# A nanobody against a heavy metal-associated domain

We start with a 120-residue nanobody, modelled against a helix and a neighbouring strand of a heavy metal-associated domain protein from Peptostreptococcaceae. Every structure and every change in binding described here was predicted, and none was measured.

The target sequence: MKRKLSIEGMKCSHCVGNLTDVLTEDIEGVEVLEVNLDGKYAIVDMDDSVDIDKVKALIEDLGFNLIGVE

The starting design: QVQLVESGGGMVQPGGSLRLSCAASGFILIFQDSSWVRRAPGKGPEWVSTIRRHDGGTSYADSVKGRFTISRDNAKNTLYLQMNSLKPEDTALYYCATLRFRRSPEYRHWGQGTQVTVSS

Backbone model:
Amino acid sequence: MKRKLSIEGMKCSHCVGNLTDVLTEDIEGVEVLEVNLDGKYAIVDMDDSVDIDKVKALIEDLGFNLIGVE
Amino acid sequence: QVQLVESGGGMVQPGGSLRLSCAASGFILIFQDSSWVRRAPGKGPEWVSTIRRHDGGTSYADSVKGRFTISRDNAKNTLYLQMNSLKPEDTALYYCATLRFRRSPEYRHWGQGTQVTVSS
Repeated sequence: MKRKLSIEGMKCSHCVGNLTDVLTEDIEGVEVLEVNLDGKYAIVDMDDSVDIDKVKALIEDLGFNLIGVE
Repeated sequence: QVQLVESGGGMVQPGGSLRLSCAASGFILIFQDSSWVRRAPGKGPEWVSTIRRHDGGTSYADSVKGRFTISRDNAKNTLYLQMNSLKPEDTALYYCATLRFRRSPEYRHWGQGTQVTVSS
């Protein structure tokens, strides 16, 4: 399922790489399709079994804030 | 939809060169580790080369080192494989693919492949 993650706190391109690495490597069932720094979002393909609370925790461990899932 | 489309294959003589292209749509290549993988007739998939997301670090199978070069054009969202000094054993259907994990041979998306035939 394609989802849009709205994320606050990404300030630079290094943040984009860190987010991509965490969502790719540290949770199963999530594929990063795009990260848009200026738009403050990531587009992911997420298996139905993925725990969104775990996704939120991973994002917040980087110092960002997951403020929406569409 | 995520789609990978390979092109640039053909017939060449031993010692010749080809450049393969892989056009990606539905995702941005820089966010995924991408590979070239080949299947010779009657054989399973053989990893050829990978380019890492973001930093663009490259790696190659020993059988192709020094002859093949993987690259990525981010503006065109396209992956390339430059193949020089081609040998008959390079004959295969060549696919671009994205990795499930950075350090795993598991692939998530595949193209349909482009045929490379090296024969006299």

Residues are numbered sequentially along each chain, without an antibody numbering scheme. The binder's first loop, CDR1, lay along the strand. Its F27 rested on target L33, its I28 paired backbone to backbone with that same residue, and its F31 reached between strand and helix. From CDR2, R53 and H54 faced the helix, while CDR3 met the target's acidic D21, E25, E28 and E31.

## The acidic helix and the loop beyond it

The first variant carried R53N, and the predicted consequence was greatly weakened binding. The binder's R53 had lain against target D21 and T24, forming salt bridges with D21 and E25. Asparagine is shorter and neutral, so it probably could supply neither the reach nor the charge. The variant could not be placed reliably on the target, and the starting design remained the running best.

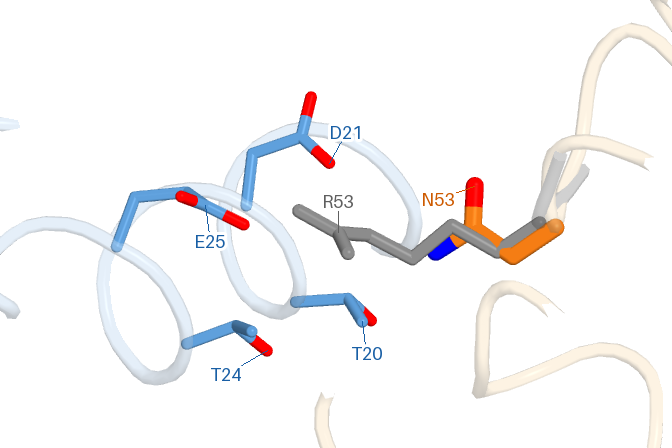
R53N laid onto the earlier design's pose, with the old side chain in gray, the new one in orange, and target T20, D21, T24 and E25 in blue. The close-ups each come from a single predicted structure, whose polar contacts are dashed; some don't hold up in repeat predictions, and the text doesn't count them.

In terms of predicted binding, R100K in CDR3 was an improvement over the running best. Arginine had simply rested against target E28, whereas lysine formed a salt bridge with it. Both are positive, which suggests that the difference lay in where the charge was placed. The mutation was carried forward.

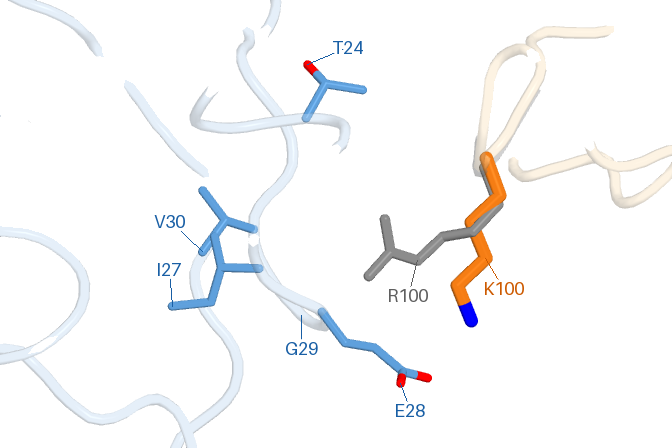
R100K beside target T24, I27, E28, G29 and V30.

For the R53E variant, the computed result was a large loss of binding relative to the running best. No dependable pose emerged, but we can reason from the arginine's contacts. Glutamate would bring a negative charge toward target D21 and E25, presumably turning attraction into repulsion.

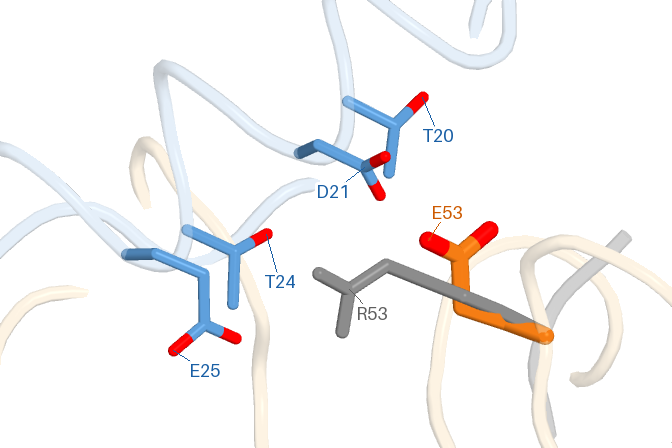
R53E laid onto the earlier design's pose, with target T20, D21, T24 and E25.

Judged against the running best, the F101K variant's modelled hold on the target was firmer. In CDR3, phenylalanine had only grazed target T24, E25 and E28. Lysine hydrogen-bonded to the backbone of target T24, E25 and I27 and formed a salt bridge with E28. The end of a helix exposes carbonyl oxygens, a natural setting for a positive amino group.

Elsewhere, binder K100 gave up its own bridge to target E28, binder R53 stopped packing against target D21, and binder R108 gained a bridge to target E31. With both lysines, this variant became the running best.

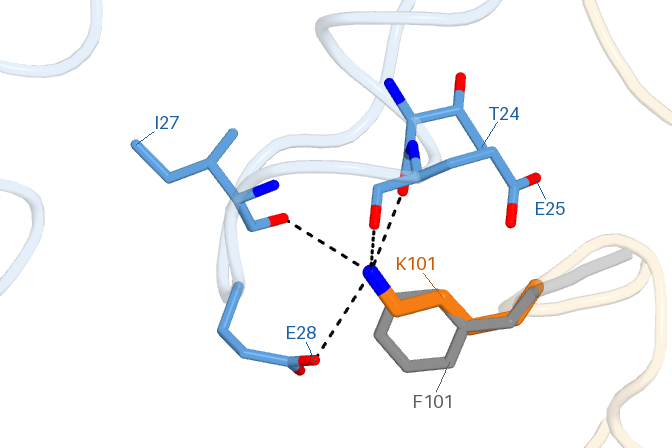
F101K with target T24, E25, I27 and E28.

## The strand and the hydrophobic patch

F31Y likely made the nanobody a much looser binder than the running best. Binder F31 had nestled among target V16, T20, V32, E34 and V35. Tyrosine added a hydrogen bond to the backbone of V35 but lost touch with V16. Accommodating the hydroxyl may have shifted the ring, so a new hydrogen bond need not repay disturbed packing.

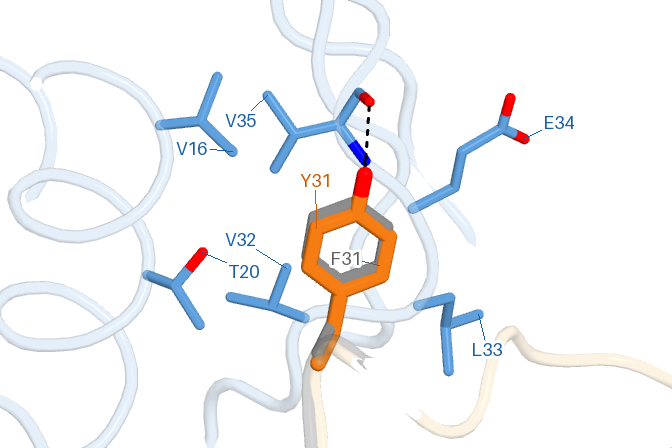
F31Y among target V16, T20, V32, E34 and V35.

The predicted consequence of F31L was weakened binding. Of the ring's partners on the target, leucine kept only E34. Binder H54 picked up contact with target V16, and binder Q32 lost its hydrogen bond to target E31. Leucine is hydrophobic too, but it seemed too small to span the patch.

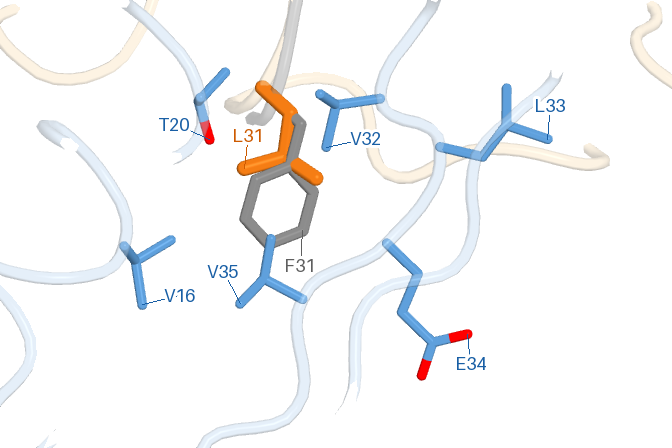
F31L among target V16, T20, V32, E34 and V35.

In computed binding, F27W was a long step backward from the running best. The binder's F27, in CDR1, had leaned on target L33, and with tryptophan there the complex had no trustworthy arrangement. The larger ring may have been hard to accommodate, though there were no new contacts to test that idea against.

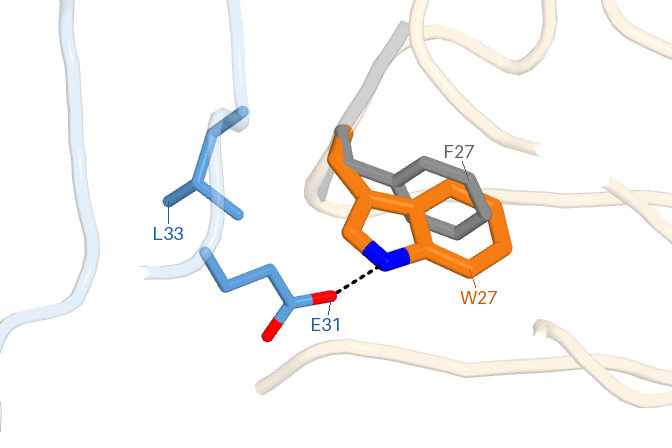
F27W near target E31 and L33.

When binding was modelled for the H109E variant, the result was a loss relative to the running best. This CDR3 histidine had both touched target E31 and hydrogen-bonded to it. Glutamate stayed in contact but set one negative charge beside another, and binder Q32 also lost its hydrogen bond to E31. Repulsion and the missing bonds offer a plausible explanation.

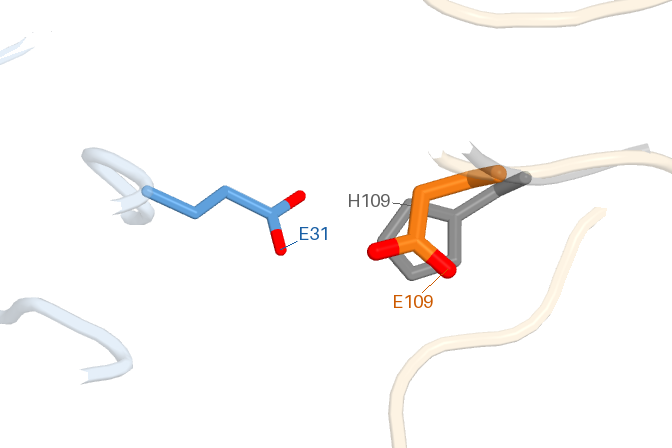
H109E next to target E31.

## CDR1 and the face of the helix

Set against the running best, the S34I variant had a firmer predicted hold. Neither serine nor isoleucine at this CDR1 position made lasting contact with the target, so direct contacts do not explain the gain. Binder R53 did recover its packing against target D21, which could reflect an indirect effect on how the loops sat. S34I joined the two lysines in the running best.

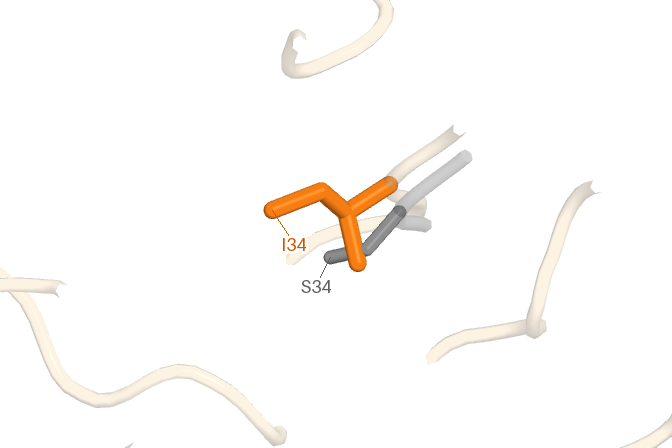
S34I in the binder, with no target residue close enough to be drawn.

H54Y, in CDR2, was expected to make a looser binder. In the running best, the histidine touched target G17 and T20 and hydrogen-bonded to T20. Tyrosine extended the contact to target V16 but gave up that bond, and binder F31 came away from target V32. Perhaps the larger ring intruded on the patch that F31 occupied.

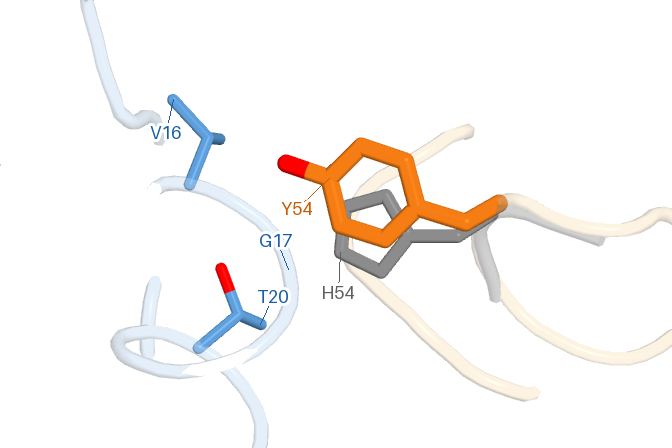
H54Y against target V16, G17 and T20.

The computed consequence of F31W was sharply weakened binding. Tryptophan still reached target V16, T20, E34 and V35, but it missed V32, and binder H54 lost its hydrogen bond to target T20. Taken with tyrosine and leucine, this suggests that the patch was sensitive to shape, and that being aromatic or hydrophobic was not enough.

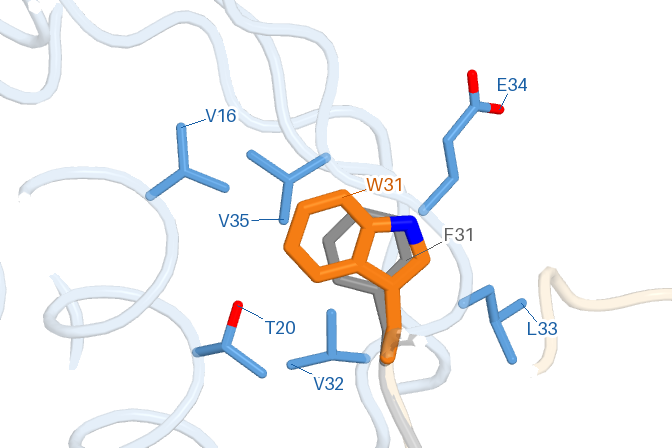
F31W among target V16, T20, V32, E34 and V35.

## Around target E31 and L33

As far as predicted binding went, R108K was a step backward from the running best. At this CDR3 position, arginine and lysine each lay against target E31 and formed a salt bridge with it, so the contacts leave the loss unexplained. Notice that the same exchange had been favored at binder position 100. Even a conservative mutation depends on its surroundings.

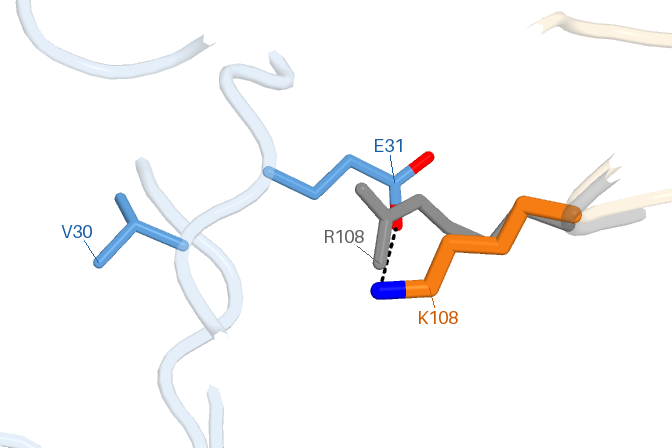
R108K beside target V30 and E31.

F27W came up again, now with S34I present, and the modelled result was a large loss of binding relative to the running best. This time there was a pose to inspect. Tryptophan rested on target L33 as phenylalanine had, but binder F31 and H54 both lost packing against target T20, and binder Q32 lost its hydrogen bond to target E31. The extra bulk apparently unsettled the interface well beyond its own site.

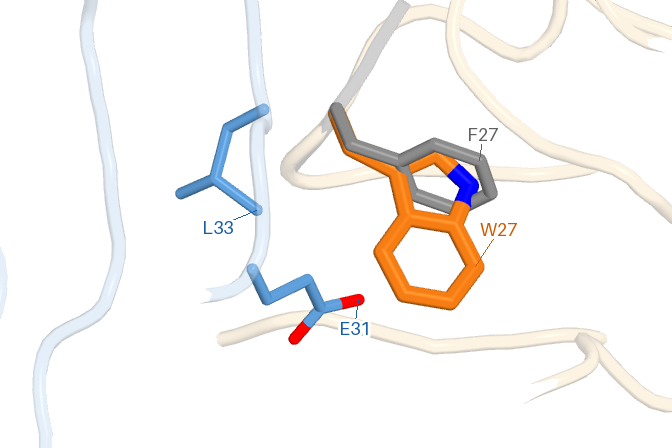
F27W with target E31 and L33.

## Between helix and strand

Judged against the running best, the H54Q variant's computed grip was firmer. Glutamine kept the contact with target G17, while the histidine's packing and hydrogen bond with target T20 disappeared. Those changes do not account for a gain, although a flexible polar side chain might sit more easily here than the ring of histidine or tyrosine. H54Q was kept in the running best.

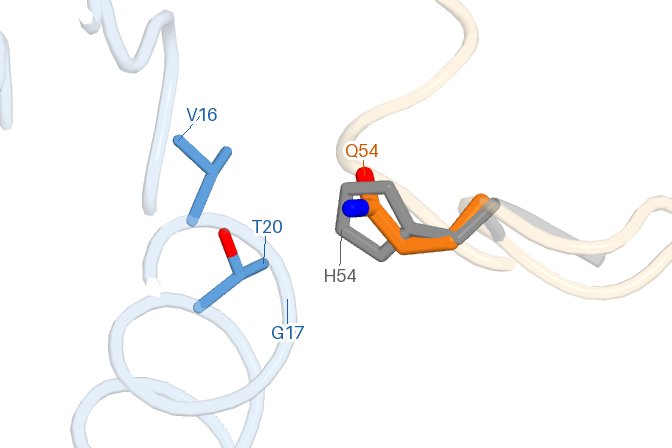
H54Q against target V16, G17 and T20.

F31R likely made the nanobody a far looser binder. Phenylalanine had covered the patch around target V16, V32 and V35, and the arginine variant found no convincing placement. Despite the acidic residues nearby, this spot is largely nonpolar, and burying a charge there would probably be costly.

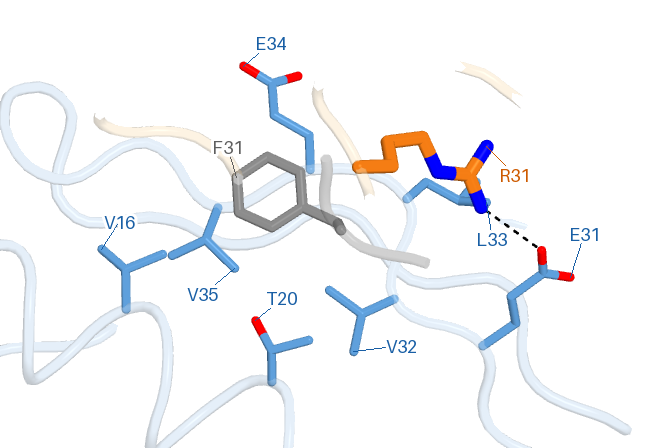
F31R with target V16, T20, E31, V32, E34 and V35.

## The acidic side chains of strand and helix

R108K was tried again on the updated running best, and its predicted consequence was weakened binding. Here the arginine only rested against target E31, while lysine both touched it and formed a salt bridge. Once more the contacts do not explain the ranking. Arginine's broad, flat tip may have suited this surface in a way that charge alone did not capture.

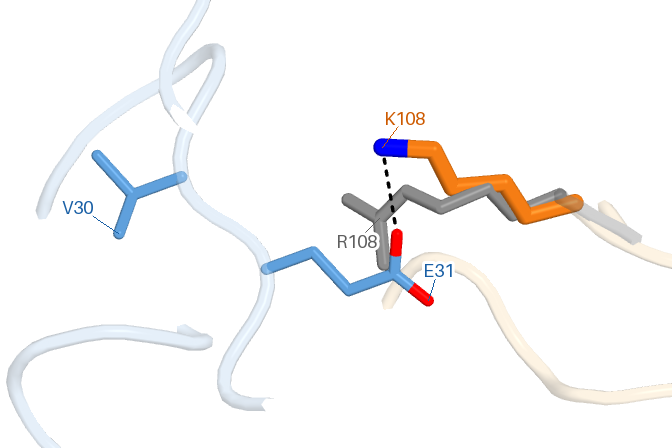
R108K with target V30 and E31.

In terms of modelled binding, R53S was a major step backward. The arginine had been bridging to target D21 and E25, and with serine no reliable pose was found. Asparagine, glutamate and serine had now all fared similarly, which points to a need for a long, positive side chain facing this helix.

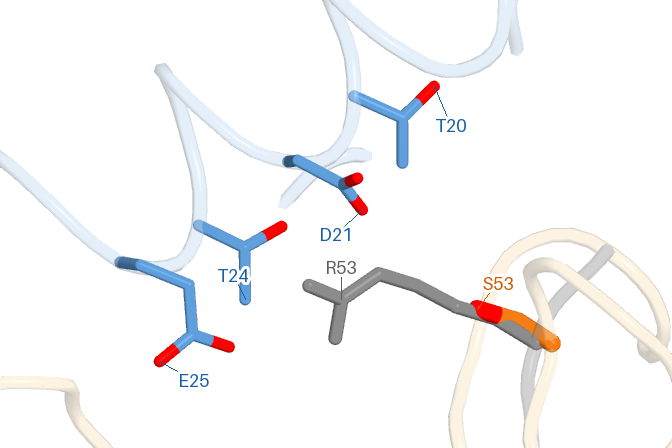
R53S laid onto the earlier design's pose, with target T20, D21, T24 and E25.

For the Q32L variant, the prediction was a loss of binding relative to the running best. The binder's glutamine, in CDR1, had hydrogen-bonded to target E31 and to the backbone of target V32. Leucine still touched E31, but its side chain cannot make such bonds. Binder F31 gained contact with target L33, while binder H109 stopped packing against target E31. The polar amide was probably what this position needed.

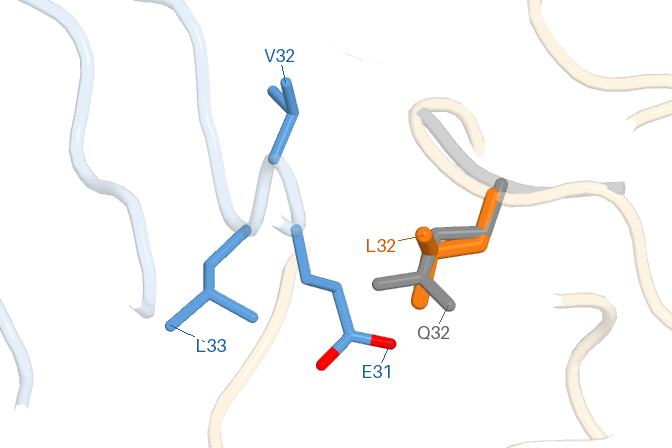
Q32L along target E31, V32 and L33.

Compared with the running best, the R102N variant's predicted hold was looser. Both residues hydrogen-bonded to target E25 through the CDR3 backbone, and the arginine's salt bridge to target D21, seen in the starting design, was already absent. The contacts therefore give no reason for the loss, though removing a positive charge near an acidic surface may have reduced longer-range attraction.

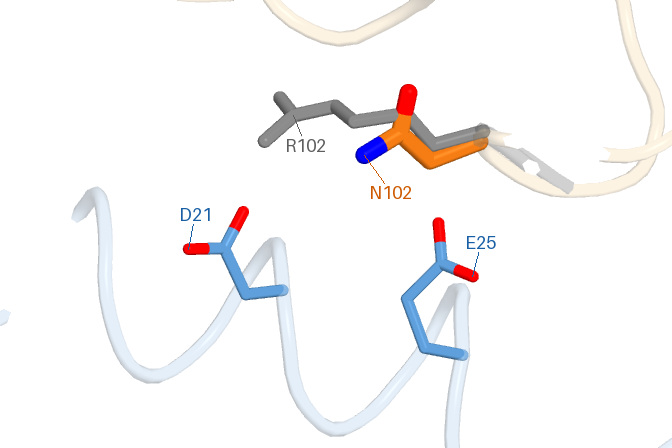
R102N near target D21 and E25.

## The interface as a whole

The best design overall carried S34I, H54Q, R100K and F101K. It was predicted to bind far better than the starting design, and its interface was modelled with confidence.

Its sequence: QVQLVESGGGMVQPGGSLRLSCAASGFILIFQDISWVRRAPGKGPEWVSTIRRQDGGTSYADSVKGRFTISRDNAKNTLYLQMNSLKPEDTALYYCATLKKRRSPEYRHWGQGTQVTVSS

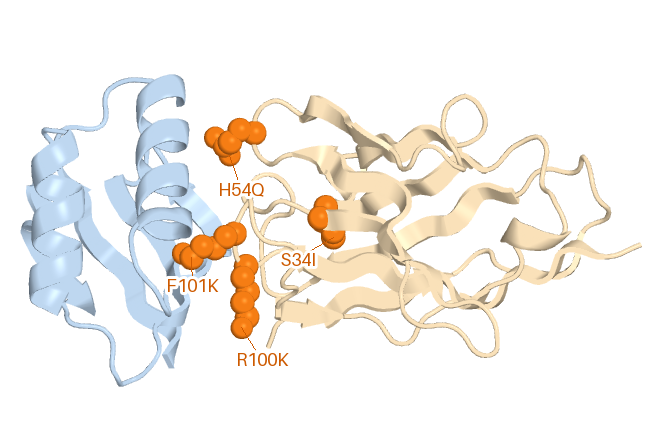
The whole final complex, with the target in pale blue, the binder in pale orange, and the side chains that differ from the start as orange spheres.

So what did this target want from a binder? Along the acidic helix and the loop after it, the predictions favored well-placed positive charge: binder R53 reaching target D21 and E25, and binder K101 meeting the end of the helix and target E28. They also preferred lysine at binder position 100 and arginine at 102, although neither held a salt bridge in the final model.

On the nonpolar surfaces, they favored phenylalanine at binder position 31, between helix and strand, and at 27, against target L33. Around target E31, they favored the binder's hydrogen-bonding Q32 and H109, together with R108. Glutamine at binder position 54 and isoleucine at 34 were preferred as well, for reasons the contacts left open.

The predictions argued against setting acidic side chains beside the target's own, removing the charge at binder position 53 or 102, replacing the amide at 32 with a nonpolar group, or enlarging the ring at 27 or 54. At binder position 31, smaller, larger and charged replacements all lost to phenylalanine.